The target is a DUF3263 domain-containing protein from Mycobacteriaceae.

Target sequence: MLLQERETTMHLDWYDRGILTFVLGCATGAEPSNDASLAQFGITTPRVMRRFDAVLDAVRSHQFPLDDADLTLVHQAVDYRDHMPRTG

Starting binder sequence: SKLADEVKKALKTGKGLDEKVDELFDKLEALYYEEPENKELQKIEKRAYEGIKLVNNPKSSKEEKEAGKKAIEEAAIYIDEN

Here is the predicted structure of the unmutated complex.
């Protein structure tokens, strides 16, 4: 167990930042295709969207602060999700 | 070592792999948010993400697919031990 904790900030890792950017960038007005998701991440679109939601839920709990760039990205992702129809 | 056994079986048979991979990444994500500065976990996570990309890419060589499977199995072992 590493014990070098002094101040810990919750950061979007490169994969999560990639997930948010991918959904926001290629899905203006439409969801990513399974082919695009498989090419980019090796997973299907439903799994991409589940990770997208999980990232946003973690940030909403505000257990860890994010820097300004990541907060801006998350804000855009939340706005994107609010404009999508919900089925469940 | 329950998750590692299930992942190995799913990788070998192809049955239920999507469900086991989903469970694997959910658990890795939970550990990451608890210990975001854990460098071993960061490495395990990155290798698992790269691994599933290799496994699911039809252009991957046999050797690349096996490396991807190994990375996924190692991540499952890490979860079982932590």
């Amino acid at each position: 167990m590493l014990l070098q904790e002094r101040e810990t900030t919750m950061h979007l890792d490169w994969y999560d930042r990639g997930i948010l950017t991918f959904v926001l960038g290629c899905a203006t007005g439409a969801e990513p295709s399974n082919d695009a998701s498989l090419a980019q991440f090796g997973i299907t679109t439903p799994r991409v969207m589940r990770r997208f939601d999980a990232v946003l839920d973690a940030v909403r709990s505000h257990q860890f602060p994010l820097d300004d760039a990541d907060l801006t990205l998350v804000h855009q992702a939340v706005d994107y999700r609010d404009h999508m129809p919900r089925t469940g | 070592s329950k998750l590692a056994d299930e992942v190995k079986k799913a990788l070998k048979t192809g049955k239920g792999l999507d469900e086991k991979v989903d469970e694997l990444f959910d658990k890795l994500e939970a550990l990451y948010y608890e210990e975001p500065e854990n460098k071993e976990l960061q490495k395990i996570e990155k290798r698992a993400y790269e691994g599933i990309k290799l496994v699911n890419n039809p252009k991957s060589s046999k050797e690349e697919k096996e490396a991807g499977k190994k990375a996924i199995e190692e991540a499952a072992i890490y979860i079982d031990e932590n």

All structures and effects of sequence changes described here are computed predictions, not experimental measurements.

## Design 1: E19Q

The replacement E19Q, in the binder's second helix, leaves predicted binding essentially unchanged. Glutamine keeps the size of glutamate but drops its negative charge. Neither the starting binder nor this variant can be placed reliably on the target, so there are no contacts to compare, and the starting sequence remains the best design so far.

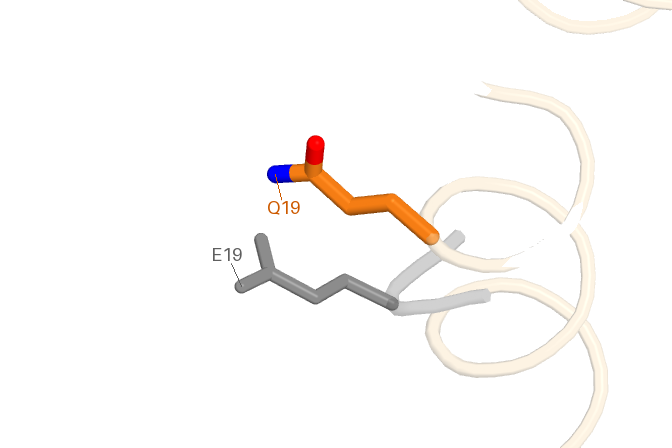
The E19Q site, with no target residue near enough to draw; in the close-ups, the old side chain is gray, the new one orange and target residues blue. Here and below, any dashes link polar atoms that lie close in one sampled model; the text counts only contacts that most of the models share.

## Design 2: D18Q

With D18Q, predicted affinity stays about the same. This neighboring position in helix 2 trades a short acid for a longer, neutral amide. The binder's placement is still uncertain, and D18 is retained.

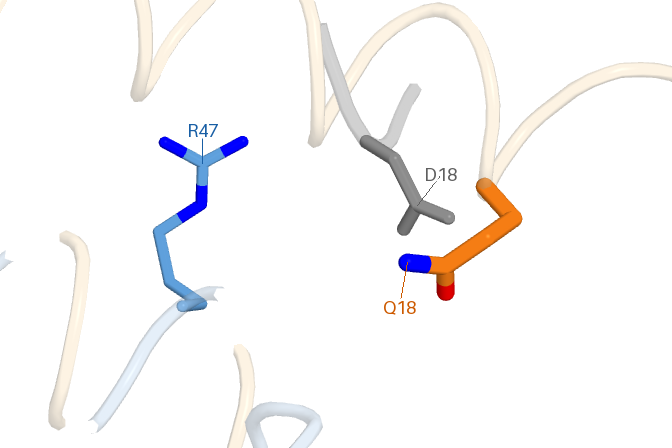
The D18Q replacement beside target R47.

## Design 3: E35A

E35A also makes no appreciable difference to predicted binding. It removes a charged side chain from the loop after helix 2, but no dependable binding arrangement emerges, and the replacement is dropped.

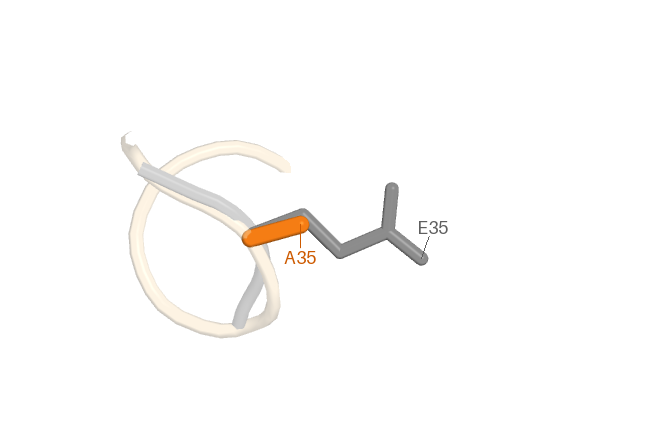
The E35A site, with the old binder overlaid on the new pose and no target residue close enough to show.

## Design 4: Y32F

Predicted binding is about the same after Y32F. Phenylalanine preserves the aromatic ring near the end of helix 2 and lacks only the hydroxyl. This small change does not settle the binder on the target, so the tyrosine stays.

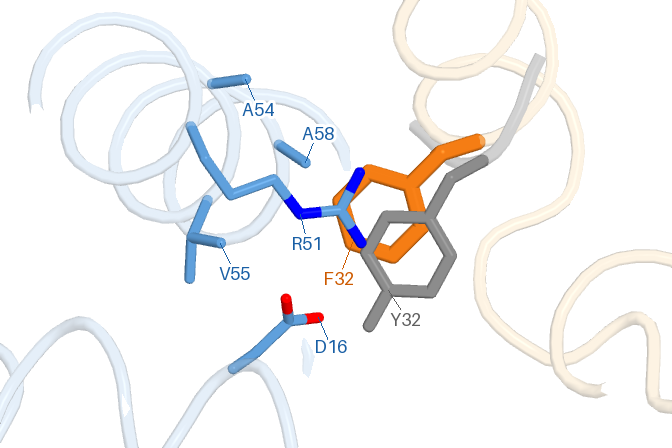
Y32F near target D16, R51, A54, V55 and A58, with the old binder overlaid on the new pose.

## Design 5: Y33F

Y33F, the same replacement one residue along, leaves predicted affinity level. With or without the hydroxyl on this ring, the model finds no convincing way to dock the binder. The starting sequence is kept.

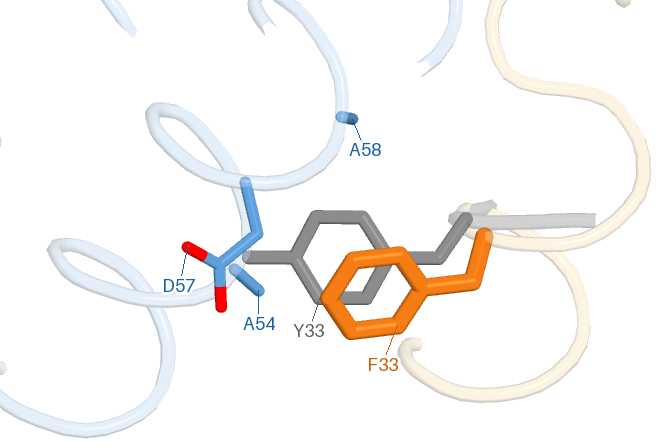
Y33F near target A54, D57 and A58, with the old binder overlaid on the new pose.

## Design 6: Y32T + Y49M

Combining Y32T + Y49M has little effect on predicted binding. A small polar side chain replaces the ring in helix 2, and a flexible nonpolar one replaces the ring in helix 3. Neither is carried forward. With no defined interface to disrupt, a neutral result says little about whether either tyrosine could be useful.

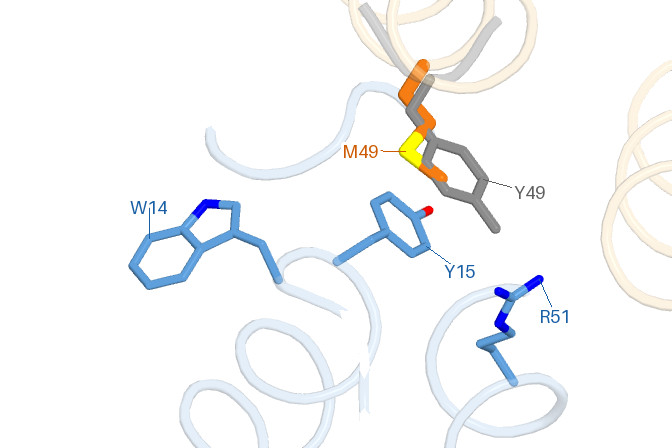
Y49M, one replacement of the pair, near target W14, Y15 and R51.

## Design 7: E37A

The replacement E37A leaves predicted affinity essentially where it was. Trimming this acid from the loop between helices 2 and 3 does not resolve how the binder sits, and E37 is retained.

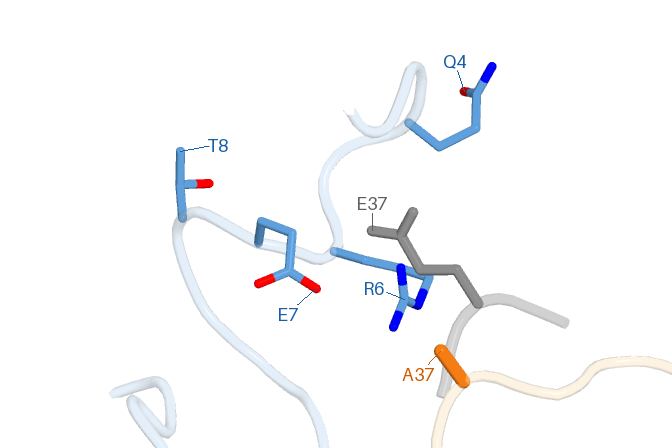
E37A near target Q4, R6, E7 and T8.

## Design 8: Y33M + E45A

Predicted binding is reduced by Y33M + E45A. The pair puts a flexible methionine in helix 2 and removes an acid from helix 3. The placement is unreliable both before and after, so contacts cannot explain the decline or assign it to one replacement. Both are discarded.

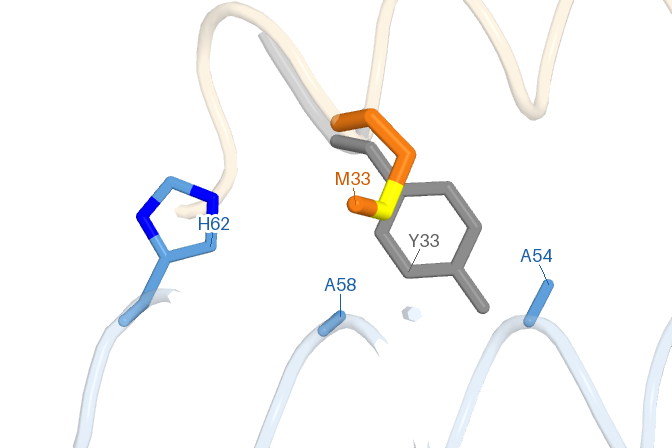
Y33M, from the paired design, near target A54, A58 and H62, with the old binder overlaid on the new pose.

## Design 9: E37S + N56L

With E37S + N56L, predicted affinity falls. The loop acid becomes a small polar residue, and an amide in helix 3 becomes hydrophobic. Again there is no trustworthy interface from which to read a cause, and the starting sequence stands.

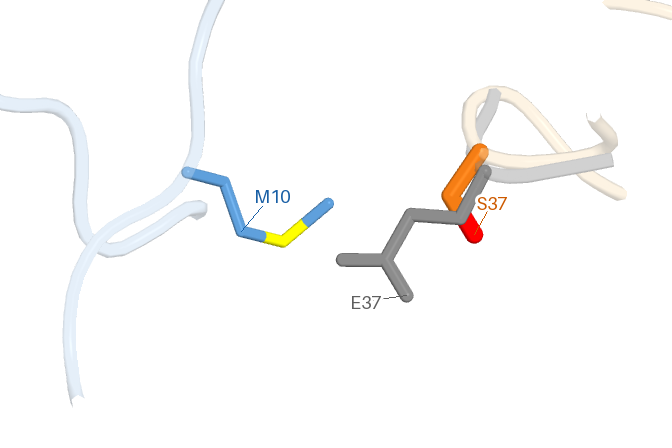
E37S, from the paired design, near target M10, with the old binder overlaid on the new pose.

## Design 10: Y33V

Y33V improves predicted binding, and this becomes the best design so far. The binder now takes a defined position, with V33 resting against target A54 and D57 and forming a backbone hydrogen bond with target H62.

Phenylalanine did not achieve this, nor did methionine in combination with E45A. A plausible inference is that a short, nonpolar side chain lets the end of helix 2 approach the target helix more closely than a large one does.

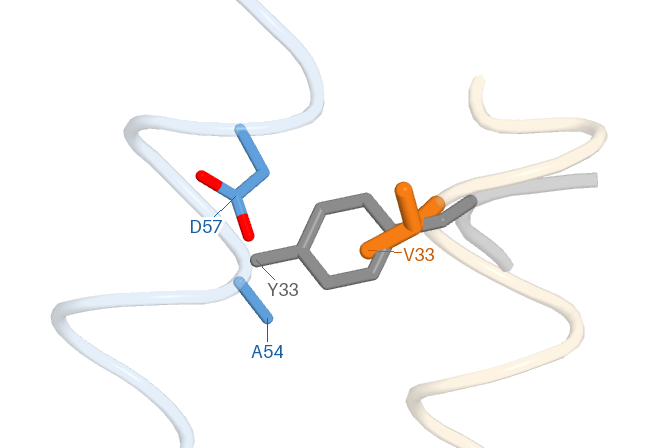
Y33V beside target A54 and D57, with the old binder overlaid on the new pose.

## Design 11: F25W

Predicted affinity falls sharply when F25W is added to the Y33V binder. F25, in the middle of helix 2, lies against target R47, an arginine whose long side chain makes a good partner for an aromatic ring. With tryptophan, the binder no longer docks reliably. The larger double ring probably does not fit the available space, and F25 is kept.

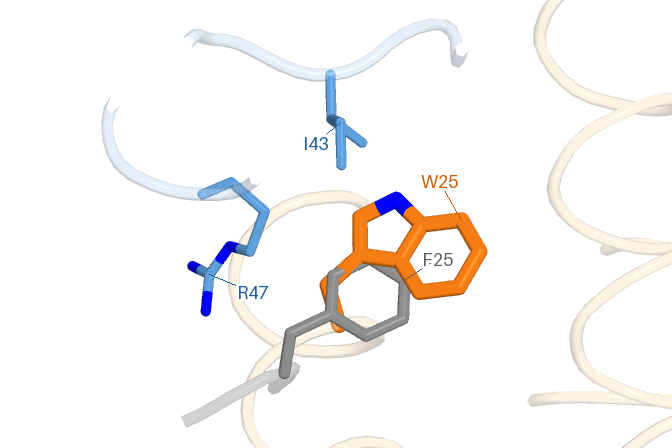
F25W near target I43 and R47.

## Design 12: E29L + Y32R

The helix 2 pair E29L + Y32R improves predicted binding and is carried forward. Before the change, binder E29 forms a salt bridge with target R47 and lies against R51 and A54, while binder Y32 covers target R51, A54, V55 and A58.

Afterward, the binder shifts. L29 packs against target R51, and R32 reaches an acidic patch, forming salt bridges with target D13 and D16 and a hydrogen bond to the backbone of H11. It also comes close to the like charge of target R51. Binder D22, F25 and D26 lose their interactions with target R47, but binder D18 now lies against that arginine, and D22 pairs with target R50.

Matching a positive side chain to the target's aspartates may well contribute. However, the replacements arrive together and the whole interface moves, so neither can be given the credit alone.

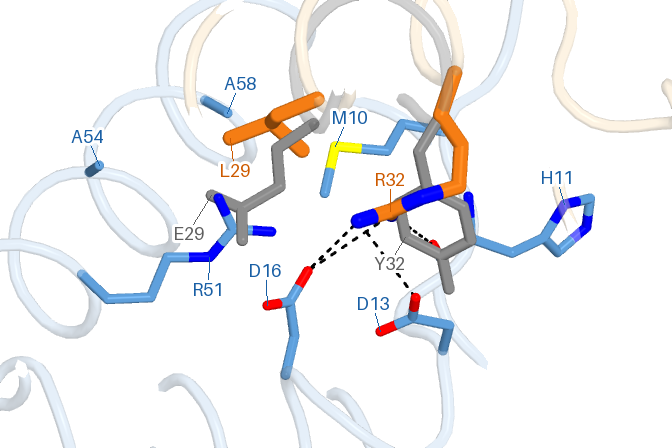
E29L + Y32R among target H11, D13, D16, R51 and A54, with the old binder overlaid on the new pose.

## Design 13: K53I

K53I brings a large rise in predicted affinity and gives a new best design so far. In helix 3, the lysine lies along target Q40, F41 and G42. Isoleucine keeps the contacts with Q40 and F41 and adds W14. This aromatic surface probably suits a compact hydrocarbon side chain better than a lysine, whose charged tip needs water or a polar partner.

Helix 2 adjusts as well. Binder F25 meets target Y15, L29 reaches target V55, and D26 forms a salt bridge with target R51. Binder R32 gives up its bridge to target D16 but also escapes the nearby charge of R51, while binder I52 loses contact with target I43. The benefit may therefore extend well beyond the replaced residue.

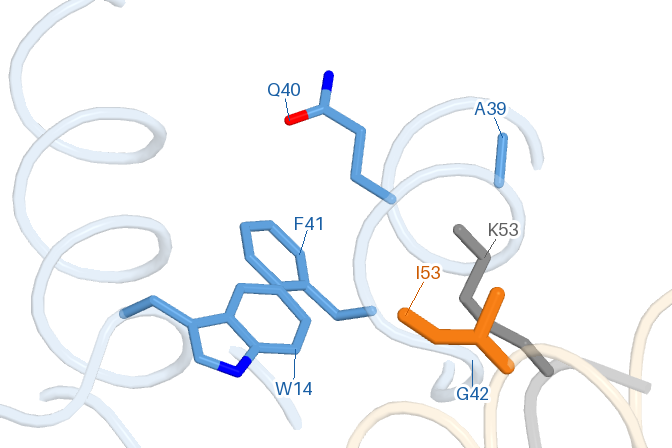
K53I beside target W14, A39, Q40, F41 and G42.

## Design 14: Y49T

Predicted binding is greatly reduced by Y49T. Binder Y49, one helical turn from I53, lies against target D13, W14 and Y15 and forms a hydrogen bond with R51. Threonine also has a hydroxyl, but is probably too short to reach that arginine or cover the same surface. The defined binding arrangement is lost, and Y49 stays.

Removing this tyrosine made little difference in design 6, when there was no established interface. The value of a residue depends on the design around it.

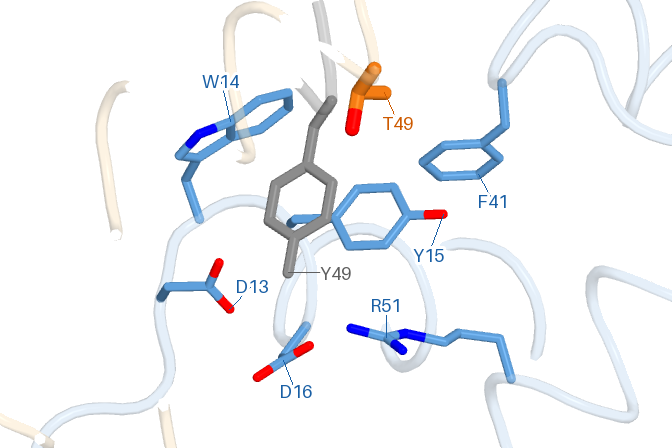
Y49T among target D13, W14, Y15, D16, F41 and R51.

## Design 15: E50P

With E50P, predicted affinity falls. The glutamate in helix 3 only grazes target W14, whereas proline packs against it. Binder K46 also gains a salt bridge with target D13, although binder D22 loses its bridge to target R50.

Proline lacks the backbone NH needed for helical hydrogen bonding, so it may distort the helix that presents Y49 and I53. That cost could outweigh the added contacts, and E50 is retained.

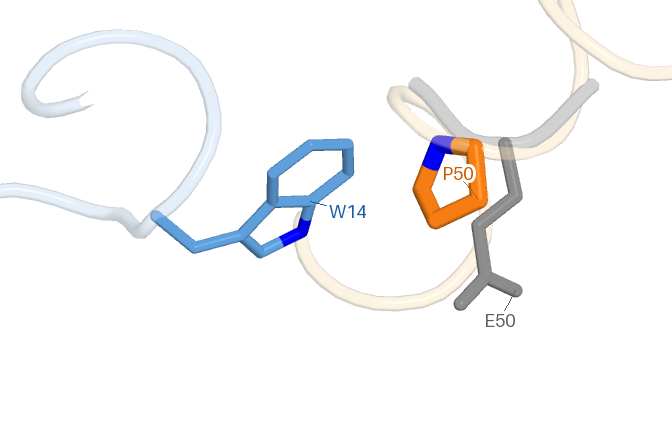
E50P beside target W14.

## Design 16: A71G

The replacement A71G reduces predicted binding and is not kept. Neither residue makes a persistent target contact from this position in helix 4. Elsewhere, target F64 merely exchanges binder P36 for V33 as a packing partner, which does not clearly explain the result. Glycine favors helices less than alanine does, so it may loosen the fold that supports the binding surface.

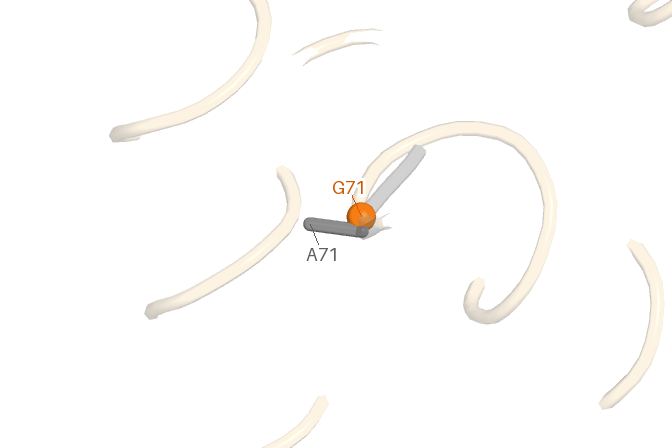
The A71G site, with no target residue close enough to show.

## Design 17: V33Y + E34S

Predicted affinity falls with V33Y + E34S, which restores the original tyrosine and shortens its neighbor at the end of helix 2. V33 sits against target M10, A58 and H62, and the tyrosine extends this to V59 and F64. Position 34 only brushes target F64, whether as glutamate or serine.

In the adjoining binder loop, however, P36 and E37 lose their packing against target T8. The bulky ring may displace the loop, which would agree with the benefit of valine in design 10, though a contribution from E34S cannot be excluded. Both replacements are dropped.

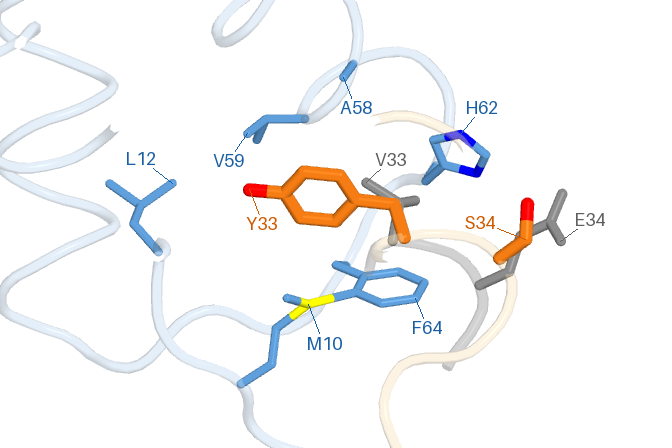
V33Y + E34S near target M10, L12, A58, V59, H62 and F64.

## Design 18: V21M + F25L

V21M + F25L, both in helix 2, greatly reduces predicted binding. V21 is only in marginal contact with target R47, and methionine finds no lasting partner. L25 preserves the backbone hydrogen bond with target R51 but loses the packing that F25 provides against target Y15.

Binder D18 also loses its backbone hydrogen bond with target R47, R32 its bond to target H11, and P36 its contact with target T8. New contacts from binder R32 to target D16 and from V33 to target F64 do not compensate. Together with F25W, this suggests that phenylalanine has the size and shape suited to position 25, although V21M may share the blame. The pair is discarded.

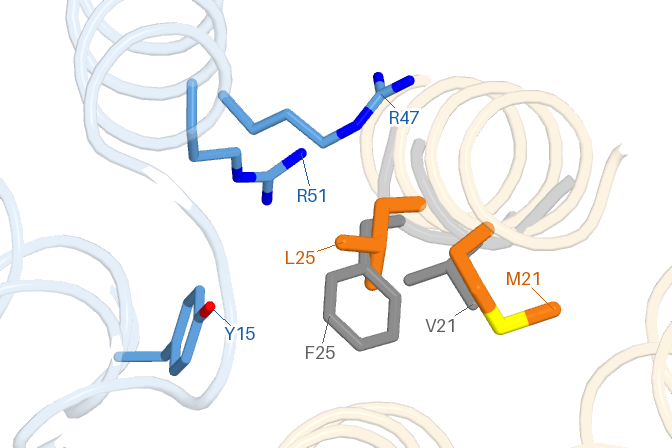
V21M + F25L near target Y15, R47 and R51.

## Design 19: E45S

Predicted binding is essentially unchanged by E45S. Binder E45, in helix 3, sits near the like charge of target D13. Serine removes that pairing and scarcely contacts the aspartate, while binder V33 gains contact with target F64. The repulsion seems to cost little, perhaps because water screens it, and E45 remains.

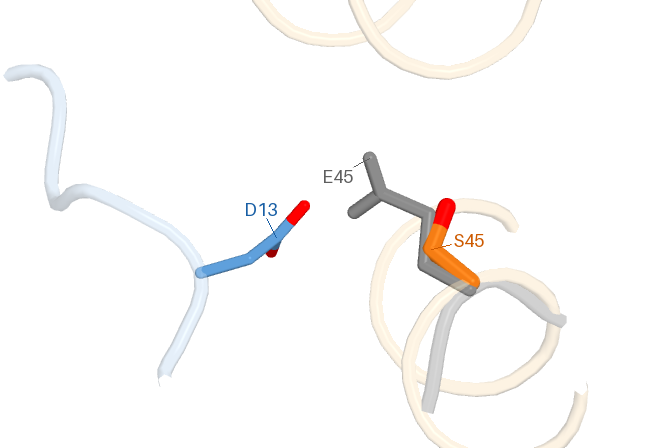
E45S beside target D13.

## The resulting binder

The best design overall is design 13, which carries E29L + Y32R + Y33V + K53I. It has a well-defined modelled interface and much better predicted binding than the starting binder.

Final binder sequence: SKLADEVKKALKTGKGLDEKVDELFDKLLALRVEEPENKELQKIEKRAYEGIILVNNPKSSKEEKEAGKKAIEEAAIYIDEN

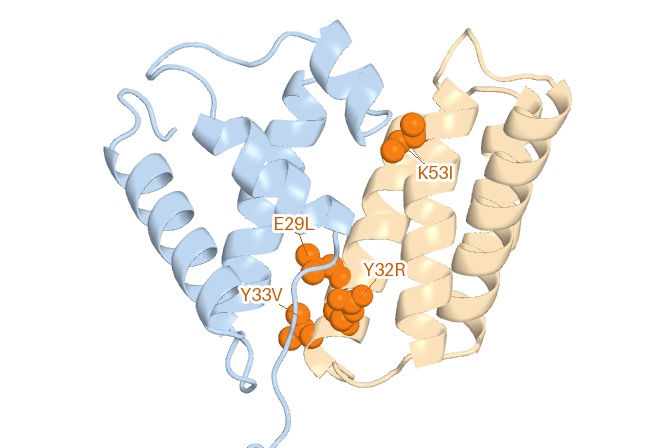
The final complex, with the target in pale blue, the binder in pale orange and the side chains that differ from the start as orange spheres.

## What this target wants

The predictions favor a binder that covers the target's aromatic patch at W14, Y15 and F41. In this scaffold, helix 3 supplies a compact hydrophobic isoleucine at position 53 and a tyrosine at 49, which both packs and hydrogen-bonds to target R51. Helix 2 adds phenylalanine at 25 against target Y15. Binder I52 and N56 extend the interface to target G42.

Along helix 2, the favored design matches the target's charges. Binder D18, D22 and D26 face target R47, R50 and R51, while binder R32 pairs with target D13. Nonpolar L29 lies against target R51, V55 and A58, though its benefit is seen only together with R32. A small nonpolar valine at 33 fits against target M10, A58 and H62, and the following loop brings binder P36 and E37 to target T8.

The predictions disfavor tryptophan at binder position 25 and threonine at 49, and, less conclusively, leucine at 25 or a return to a bulky ring at 33. They also disfavor proline at 50 and glycine at 71, both within helices. Extra contacts or the removal of a like charge do not by themselves raise predicted affinity; the favored side chains fit their patch of the target while preserving the rest of the interface.